# Minibinder mutants against a MerR-type helix-turn-helix protein

The target was an HTH MerR-type domain-containing protein from Pseudomonadota, and the sequence used may represent only one domain of it. MerR-family proteins are best known as bacterial transcriptional regulators.

Target sequence: MSVFTIGALAKASGLTTPTIRYYEEIGLIPKARRSGSGQRYYEDADLSRLTFIRQCRDFGFGIEQVKVLLDLSISQDRDCIETRDIAQAHLAEVRQKLDELQALEKRLAAFVDRCNEACAGGPSCDCVIFRDLAEPKPRPCCGSSSGER

Starting minibinder, 94 residues: FFERQMDRFRLFIRRRGGVPPEQIRLMIDLMAFNEDFYHYVQHRRAAGSPGVEEELRRDLEEVERWAEEQMAEMDPDVRRFAEEYFREFLRELQ

Predicted starting complex, target first:
């Protein structure tokens, strides 16, 4: 017989008690049951559900996606093709974000390379990268930093 | 906030040339469950019950202990990223 208090459930699932309460409030897990003495308790099924939720959140799924995936995991009316399609769509979103971040990183690296070539060091306020970002037209890196604006 | 922090972490991974999968999982757990806690806080405050701020203070202490446990398992550079993120998260909760 596997019965948990909310504290024991939190420890077993690797979550916090406010996270478990939040999941109850938004319907990801059922409200706690009460023992004959009135004590709130949870069962093995609740731990399994929280473990599933944690794993989905680890993959970066949002709460709405987790609700859909959770419903699919317990439904006998829906099939695993639907689960696969949701996971594939999420993977595509993650891949798109990675591509965008890689493009951003390349642009920033090019700016840093320009700073290294033009300045050969020196104070940050003289760096051509900051001036290009802040000014309507670029200034020479090393010739104007302390002088006239 | 949360999307921006995830983007920052993805950039951190790329600059390093990769991060071990377990370290990625630890950081994603931290960000995901802090986001869930943020929404819980907003949800509880919107209800406006008496004593809610004291309850949330206790809850935050538990979340802080949990976050420290996650960060203790991180490699030093990932932990430094996580600590900066967590300071910003605490300011966002204000």
């Amino acid at each position: 017989m596997s019965v948990f208090t909310i504290g024991a459930l939190a420890k077993a699932s690797g979550l916090t008690t406010p996270t478990i309460r939040y999941y109850e409030e938004i319907g990801l897990i059922p409200k706690a049951r009460r023992s004959g003495s009135g004590q709130r308790y949870y069962e093995d099924a609740d731990l399994s559900r929280l473990t599933f939720i944690r794993q989905c959140r680890d993959f970066g799924f949002g709460i709405e996606q987790v609700k859909v995936l959770l419903d699919l995991s317990i439904s006998q009316d829906r099939d695993c093709i639907e689960t696969r399609d949701i996971a594939q769509a999420h993977l595509a979103e993650v891949r798109q974000k990675l591509d965008e971040l890689q493009a951003l990183e390349k642009r920033l690296a090019a700016f840093v390379d320009r700073c290294n070539e033009a300045c050969a060091g020196g104070p940050s306020c003289d760096c051509v990268i900051f001036r290009d970002l802040a000014e309507p037209k670029p200034r020479p890196c090393c010739g104007s930093s302390s002088g006239e604006r | 906030f949360f999307e921006r922090q995830m983007d920052r972490f993805r950039l951190f991974i790329r600059r390093r040339g990769g991060v071990p999968p377990e370290q990625i999982r630890l950081m994603i757990d931290l960000m995901a469950f802090n986001e869930d806690f943020y929404h819980y806080v907003q949800h509880r405050r919107a209800a406006g019950s008496p004593g809610v701020e004291e309850e949330l203070r206790r809850d935050l202490e538990e979340v802080e202990r949990w976050a420290e446990e996650q960060m203790a398992e991180m490699d030093p550079d990932v932990r430094r990223f996580a600590e900066e993120y967590f300071r910003e998260f605490l300011r966002e909760l204000q």

The site on the target had three parts. The first ran from a loop at Gly14 to Thr16 into a helix bearing Thr17, Pro18, Thr19, Arg21, Tyr22, Tyr23 and Glu25, and it faced binder helices 2 and 3. The second was a charged patch of Arg54, Arg57 and Asp58, also facing helix 2. The third was a helical stretch from Val94 to Glu105, opposite helix 1.

All structures and binding outcomes described here were predicted by computer, and none was measured. Each mutant was made from, and compared with, the template, meaning the best design up to that point.

## 1. Arg15 to Trp and Asp59 to Val

Mutating binder Arg15 to Trp and Asp59 to Val made predicted affinity fall sharply. In the template, Arg15 on helix 1 only grazed target Leu108, whereas Asp59 on helix 3 lay against target Pro18 and formed a salt bridge with Arg21.

The mutant could not be placed reliably on the target. Valine cannot form a salt bridge, so losing the pairing with Arg21 was a plausible cause, although the bulky tryptophan may also have contributed. Neither mutation was kept.

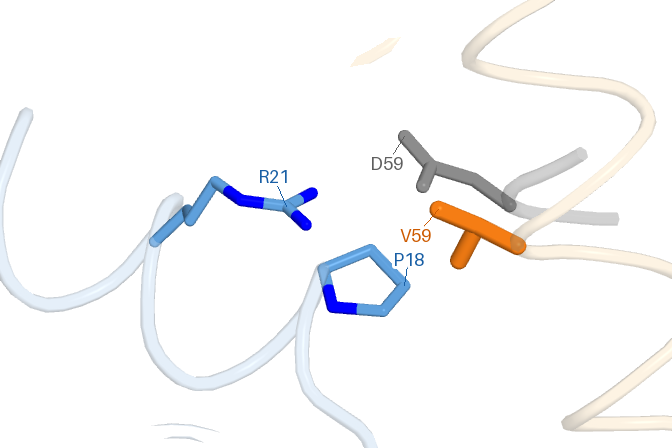
Asp59 to Val, overlaid on the template's pose beside target Pro18 and Arg21, with the old side chain in gray, the new one in orange and target residues in blue. Here and below, any dashes link polar atoms that lie close in one sampled model; the discussion ignores those that don't recur across predictions.

## 2. Asp36 to Glu

Predicted affinity fell steeply with the mutation of binder Asp36 to Glu. From helix 2, the aspartate had nestled against target Tyr22 and Tyr23, with a hydrogen bond to Tyr23 and a salt bridge to Arg57.

No dependable bound structure emerged for the mutant. Glutamate carries the same charge on a side chain one methylene longer, which suggested that this spot had little room to spare and needed its carboxylate precisely placed. The template retained Asp36.

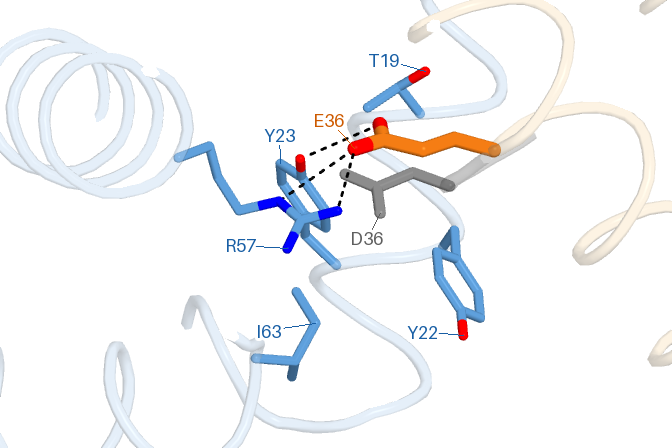
Asp36 to Glu among target Thr19, Tyr22, Tyr23, Arg57 and Ile63.

## 3. Glu62 to Asp

This mutant changed binder Glu62 to Asp, and its predicted affinity fell. Glu62 on helix 3 had rested on target Thr16 and Thr17, hydrogen bonding to both the backbone and the side chain of Thr17.

A carboxylate generally suits the start of a helix, where backbone NH groups lack partners. The mutant's binding mode was uncertain, but the shorter aspartate probably could not reach as well. The mutation was dropped.

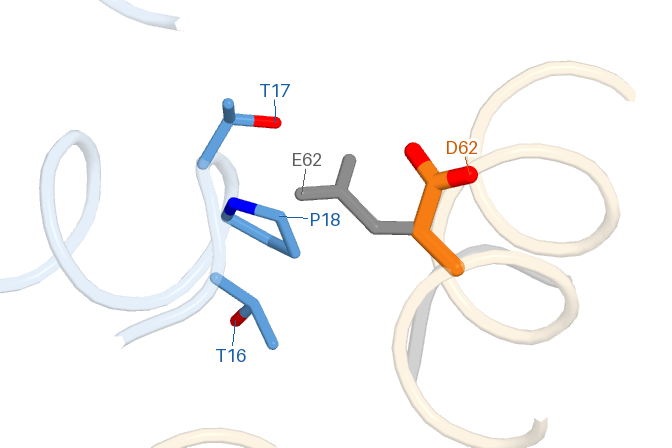
Glu62 to Asp, superimposed on the template's pose, with target Thr16, Thr17 and Pro18.

## 4. Glu62 to Ser and Val63 to Tyr

Combining Glu62 to Ser with Val63 to Tyr in binder helix 3 brought a fall in predicted affinity. Both original residues had touched target Thr16, and Glu62 had also supplied the hydrogen bonds to Thr17.

The modelled complex was too uncertain to show new contacts. Serine may have been too short to replace the glutamate, or tyrosine too large for the valine's space, and the two effects could not be separated. The template was unchanged.

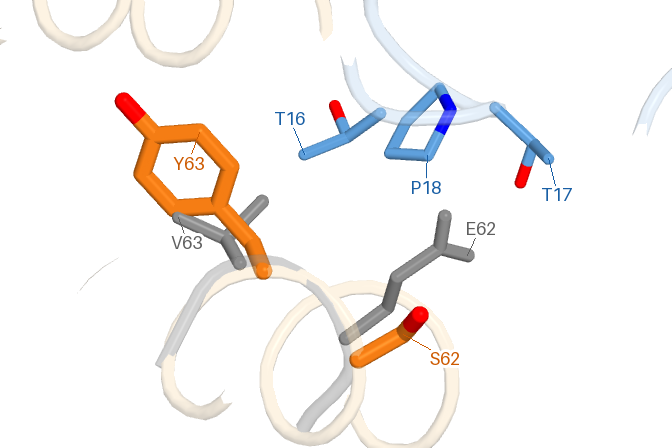
Glu62 to Ser and Val63 to Tyr, overlaid on the template's pose near target Thr16, Thr17 and Pro18.

## 5. Glu35 to Trp

With binder Glu35 to Trp, predicted affinity fell. Glu35 on helix 2 had formed a salt bridge with target Arg57, the same arginine engaged by binder Asp36.

The mutant settled into no clear position on the target. Removing an acid beside this arginine was a likely cost, and the large indole ring may also have been hard to accommodate. Glu35 stayed.

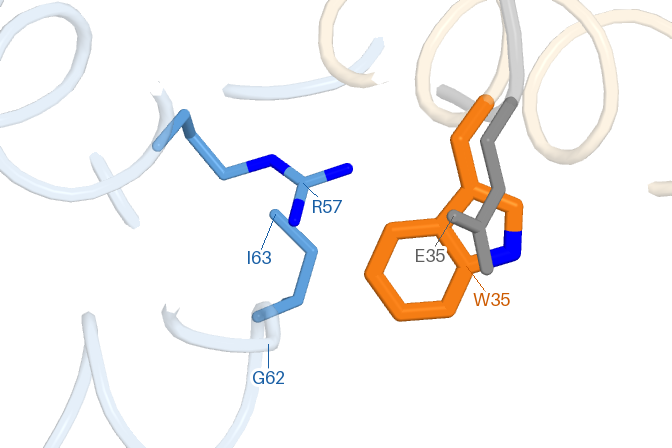
Glu35 to Trp, placed on the template's pose, with target Arg57, Gly62 and Ile63.

## 6. Arg15 to Lys

Changing binder Arg15 to Lys left predicted affinity about level. The arginine had made only glancing contact with target Leu108, and the lysine found no consistent partner.

A swap between positive residues at the fringe of the interface apparently mattered little. It did not establish whether the much bulkier tryptophan of mutant 1 had been harmless. The template kept Arg15.

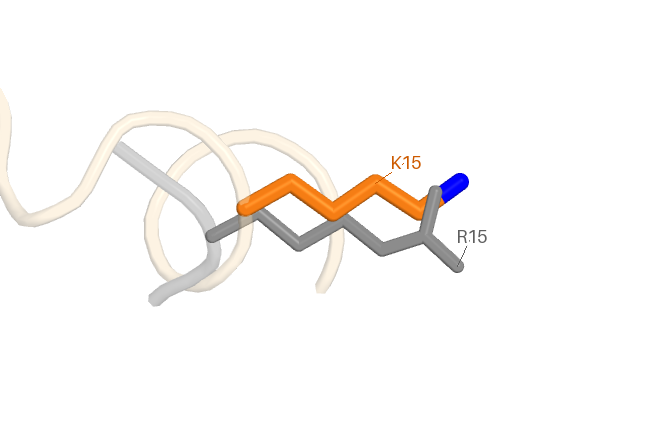
Arg15 to Lys, with the template overlaid on the mutant's pose and no target residue near enough to draw.

## 7. Asp29 to Arg

Predicted affinity rose on mutating binder Asp29 to Arg. On helix 2, the aspartate had formed a salt bridge with target Arg54 while sitting close to the negative Asp58. Arginine reversed this arrangement, lying against Asp58 in a salt bridge while bringing its positive charge near Arg54.

The binder also shifted. Its Phe33 gained contact with target Thr19, and its Tyr40 with Arg21. On helix 1, Arg10 left target Leu101, and Arg14 lost its contact and salt bridge with Glu105. Since either residue at position 29 faced a like charge, the gain may have come from a closer fit to Asp58 and the reseating of helix 2. This mutant became the template.

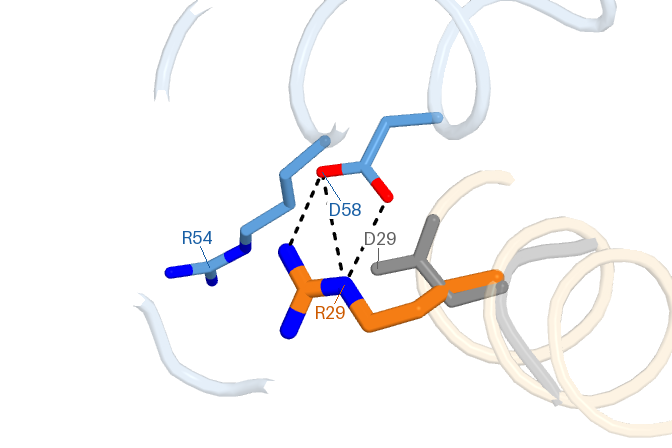
Asp29 to Arg beside target Arg54 and Asp58, with the earlier binder overlaid on the mutant's pose.

## 8. Asp59 to Gln and Glu62 to Trp

A large fall in predicted affinity followed the binder mutations Asp59 to Gln and Glu62 to Trp. In the template, Asp59 still touched target Pro18 and paired with Arg21, while Glu62 lay on Thr16 and hydrogen bonded to Thr17.

No trustworthy arrangement of the complex was obtained. Glutamine lacks the charge for a salt bridge, and tryptophan cannot accept hydrogen bonds as a carboxylate does, so helix 3 probably lost much of its polar grip. Each mutation's share was unknown, and both were discarded.

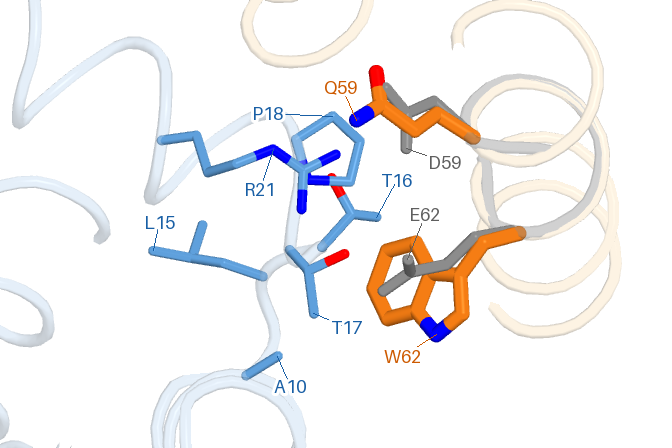
Glu62 to Trp and Asp59 to Gln, superimposed on the template's pose, with target residues including Thr16, Thr17, Pro18 and Arg21.

## 9. Ile28 to Met

Binder Ile28 to Met made no appreciable difference to predicted affinity. In this template, Ile28 on helix 2 merely brushed target Arg57, Asp58 and Gly60, and methionine made similarly faint contact with Asp58 and Gly60.

A more flexible hydrophobic side chain seemed to have little to gain on this polar surface. Ile28 was retained.

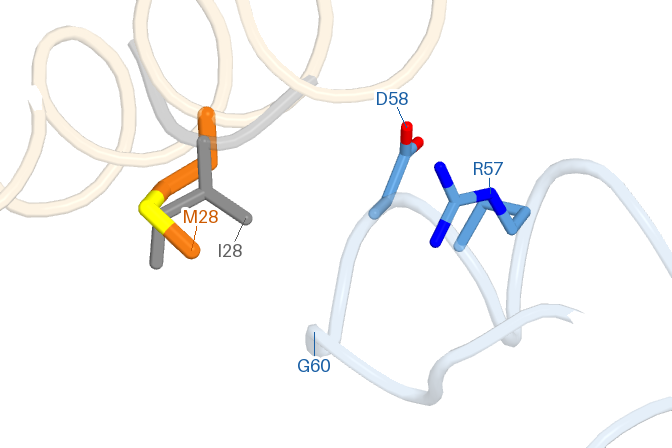
Ile28 to Met near target Arg57, Asp58 and Gly60.

## 10. Phe33 to Glu

The mutation of binder Phe33 to Glu produced a rise in predicted affinity. The phenylalanine on helix 2 had pressed against target Leu15, Thr19, Arg54 and Arg57. Glutamate instead sat against Thr16 and Thr19, hydrogen bonding to both side chains and to the backbone of Thr16.

The binder moved as well, bringing its Ile28 back against target Asp58 and restoring the salt bridge from its Glu35 to Arg57. The likely lesson was that the ring had been covering a largely polar surface without satisfying its hydrogen-bonding groups. Glu33 joined Arg29 in the template.

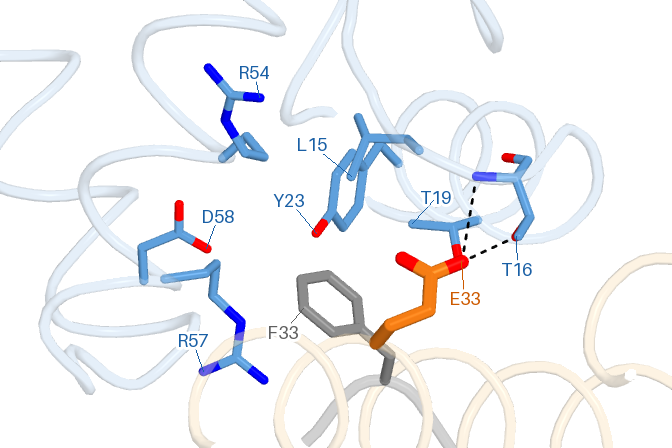
Phe33 to Glu with surrounding target residues, including Leu15, Thr16, Thr19, Arg54 and Arg57.

## 11. Arg10 to Tyr and His43 to Arg

When Arg10 to Tyr and His43 to Arg were introduced into the binder together, predicted affinity rose. Arg10 on helix 1 had lain against target Lys97, putting positive charges side by side. Tyrosine removed that repulsion and spread across Lys97, Leu98 and Leu101, while binder Asp7 gained contact and a salt bridge with Lys97.

On helix 2, His43 had touched and hydrogen bonded to target Glu25. Arginine formed a salt bridge there and extended along Tyr22 and Ile26. Both mutations looked chemically favorable, but neither was tested alone, so the gain could be assigned only to the pair. Both were carried forward.

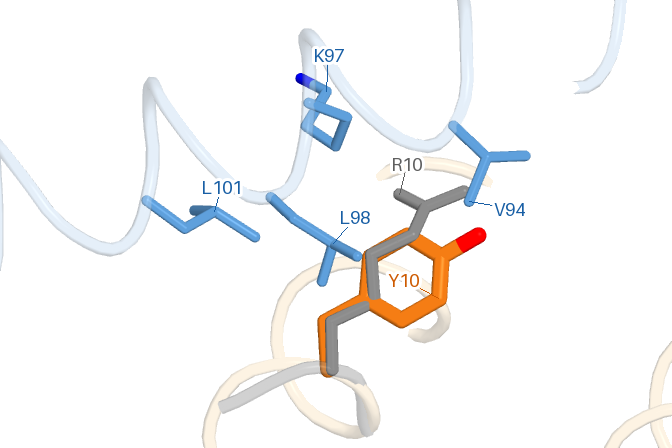
Arg10 to Tyr opposite target Val94, Lys97, Leu98 and Leu101.

## 12. His39 to Ile

Predicted affinity held roughly steady with binder His39 to Ile. At this helix 2 position, both the old and the new side chain leaned on target Tyr22.

The contact appeared to depend on covering the tyrosine ring, with no particular need for histidine's polar groups. His39 remained in the template.

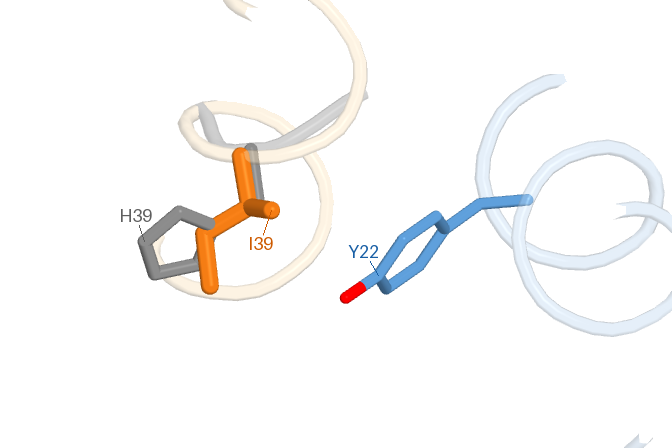
His39 to Ile next to target Tyr22.

## 13. Ile28 to His and Glu62 to Gln

For the mutant carrying Ile28 to His and Glu62 to Gln, predicted affinity fell. Binder His28 preserved the isoleucine's contact with target Asp58 and added a hydrogen bond to its backbone. Gln62 kept the hydrogen bonds to target Thr17 but no longer rested on Thr16. Elsewhere, binder Tyr10 lost contact with target Lys97, and binder Asp36 with Ile63.

A neutral amide may have been a weaker partner than a carboxylate for the start of the target helix, consistent with the other losses on replacing Glu62. However, His28 could not be excluded as a cause. Neither mutation was adopted.

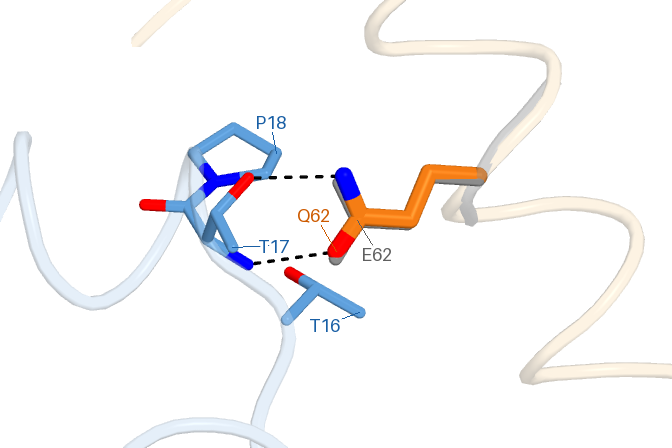
Glu62 to Gln alongside target Thr16, Thr17 and Pro18.

## 14. Asp36 to His

Mutating binder Asp36 to His caused predicted affinity to fall far below the template's. Histidine still touched target Tyr22 and Tyr23 and hydrogen bonded to Tyr23. However, it lost contact with Ile63 and lay against Arg57 without a salt bridge.

The disturbance spread along binder helix 2. Arg25 lost its salt bridge to target Asp58, Arg29 no longer fitted closely against that residue, and the backbone hydrogen bond from Ala32 to target Arg57 disappeared. Together with mutant 2, this suggested that position 36 needed both a negative charge and a short side chain. Asp36 was kept.

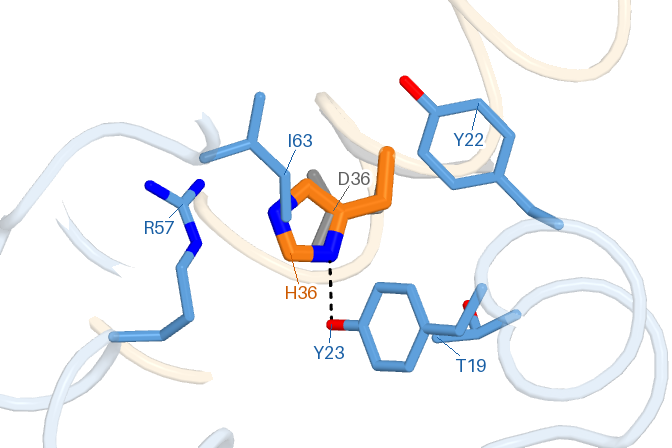
Asp36 to His among target Thr19, Tyr22, Tyr23, Arg57 and Ile63.

## 15. Arg14 to Lys

After binder Arg14 to Lys, predicted affinity was essentially unchanged. The arginine on helix 1 had only skimmed target Gln102 and Glu105, whereas lysine lay against Gln102 and formed a salt bridge with Glu105. Meanwhile, binder Asp7 lost its close packing with target Lys97.

These changes may have offset each other, or an exposed salt bridge may have been worth little. The mutation was not carried forward.

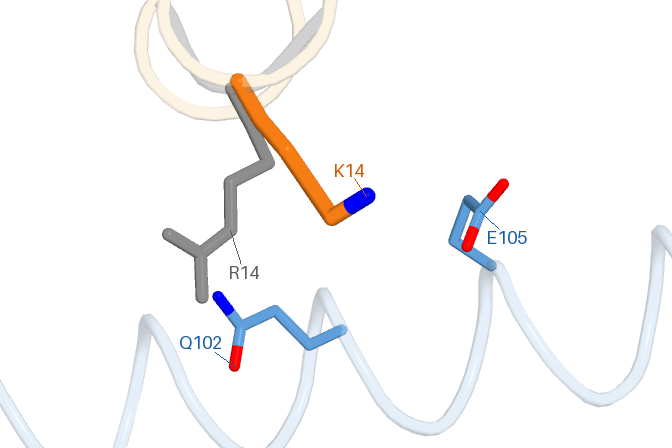
Arg14 to Lys facing target Gln102 and Glu105.

## The best design and what the predictions favored

The best design was mutant 11, which carried Arg10 to Tyr, Asp29 to Arg, Phe33 to Glu and His43 to Arg. Its predicted affinity was far above that of the starting design, and its interface was modelled with confidence.

Final sequence: FFERQMDRFYLFIRRRGGVPPEQIRLMIRLMAENEDFYHYVQRRRAAGSPGVEEELRRDLEEVERWAEEQMAEMDPDVRRFAEEYFREFLRELQ

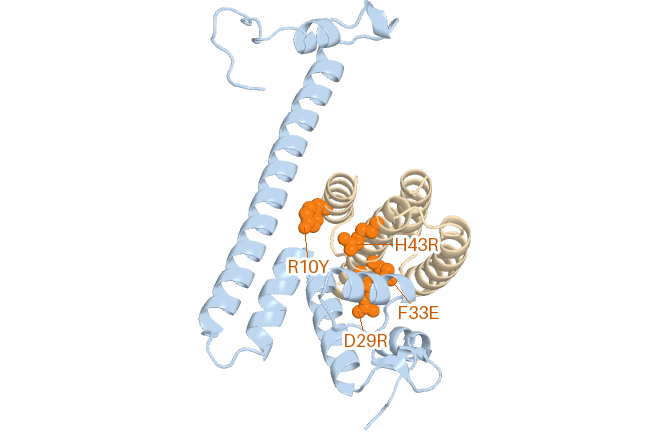
The whole final complex, with the target in pale blue, the binder in pale orange and side chains that differ from the start as orange spheres.

The predictions favored precisely placed acids at the center of the binder's interface. Position 36 did best with a short aspartate between target Tyr23 and Arg57, position 62 with a longer glutamate reaching Thr17, and position 33 with a glutamate bonding to Thr16 and Thr19. Binder Glu35 and Asp59 paired with target Arg57 and Arg21 respectively, although the evidence for Asp59 came only from double mutants.

Around this center, the predictions favored arginine at binder position 29, facing target Asp58. They also favored the combination of tyrosine at 10, against target Leu98 and Leu101, and arginine at 43, beside Glu25. Binder positions 14, 15, 28 and 39 each tolerated a modest substitution without predicted benefit. The changes to avoid were altering the length of the acids at 36 and 62, and replacing the acids that faced target Arg57, Arg21 and Thr17 with neutral or bulky side chains.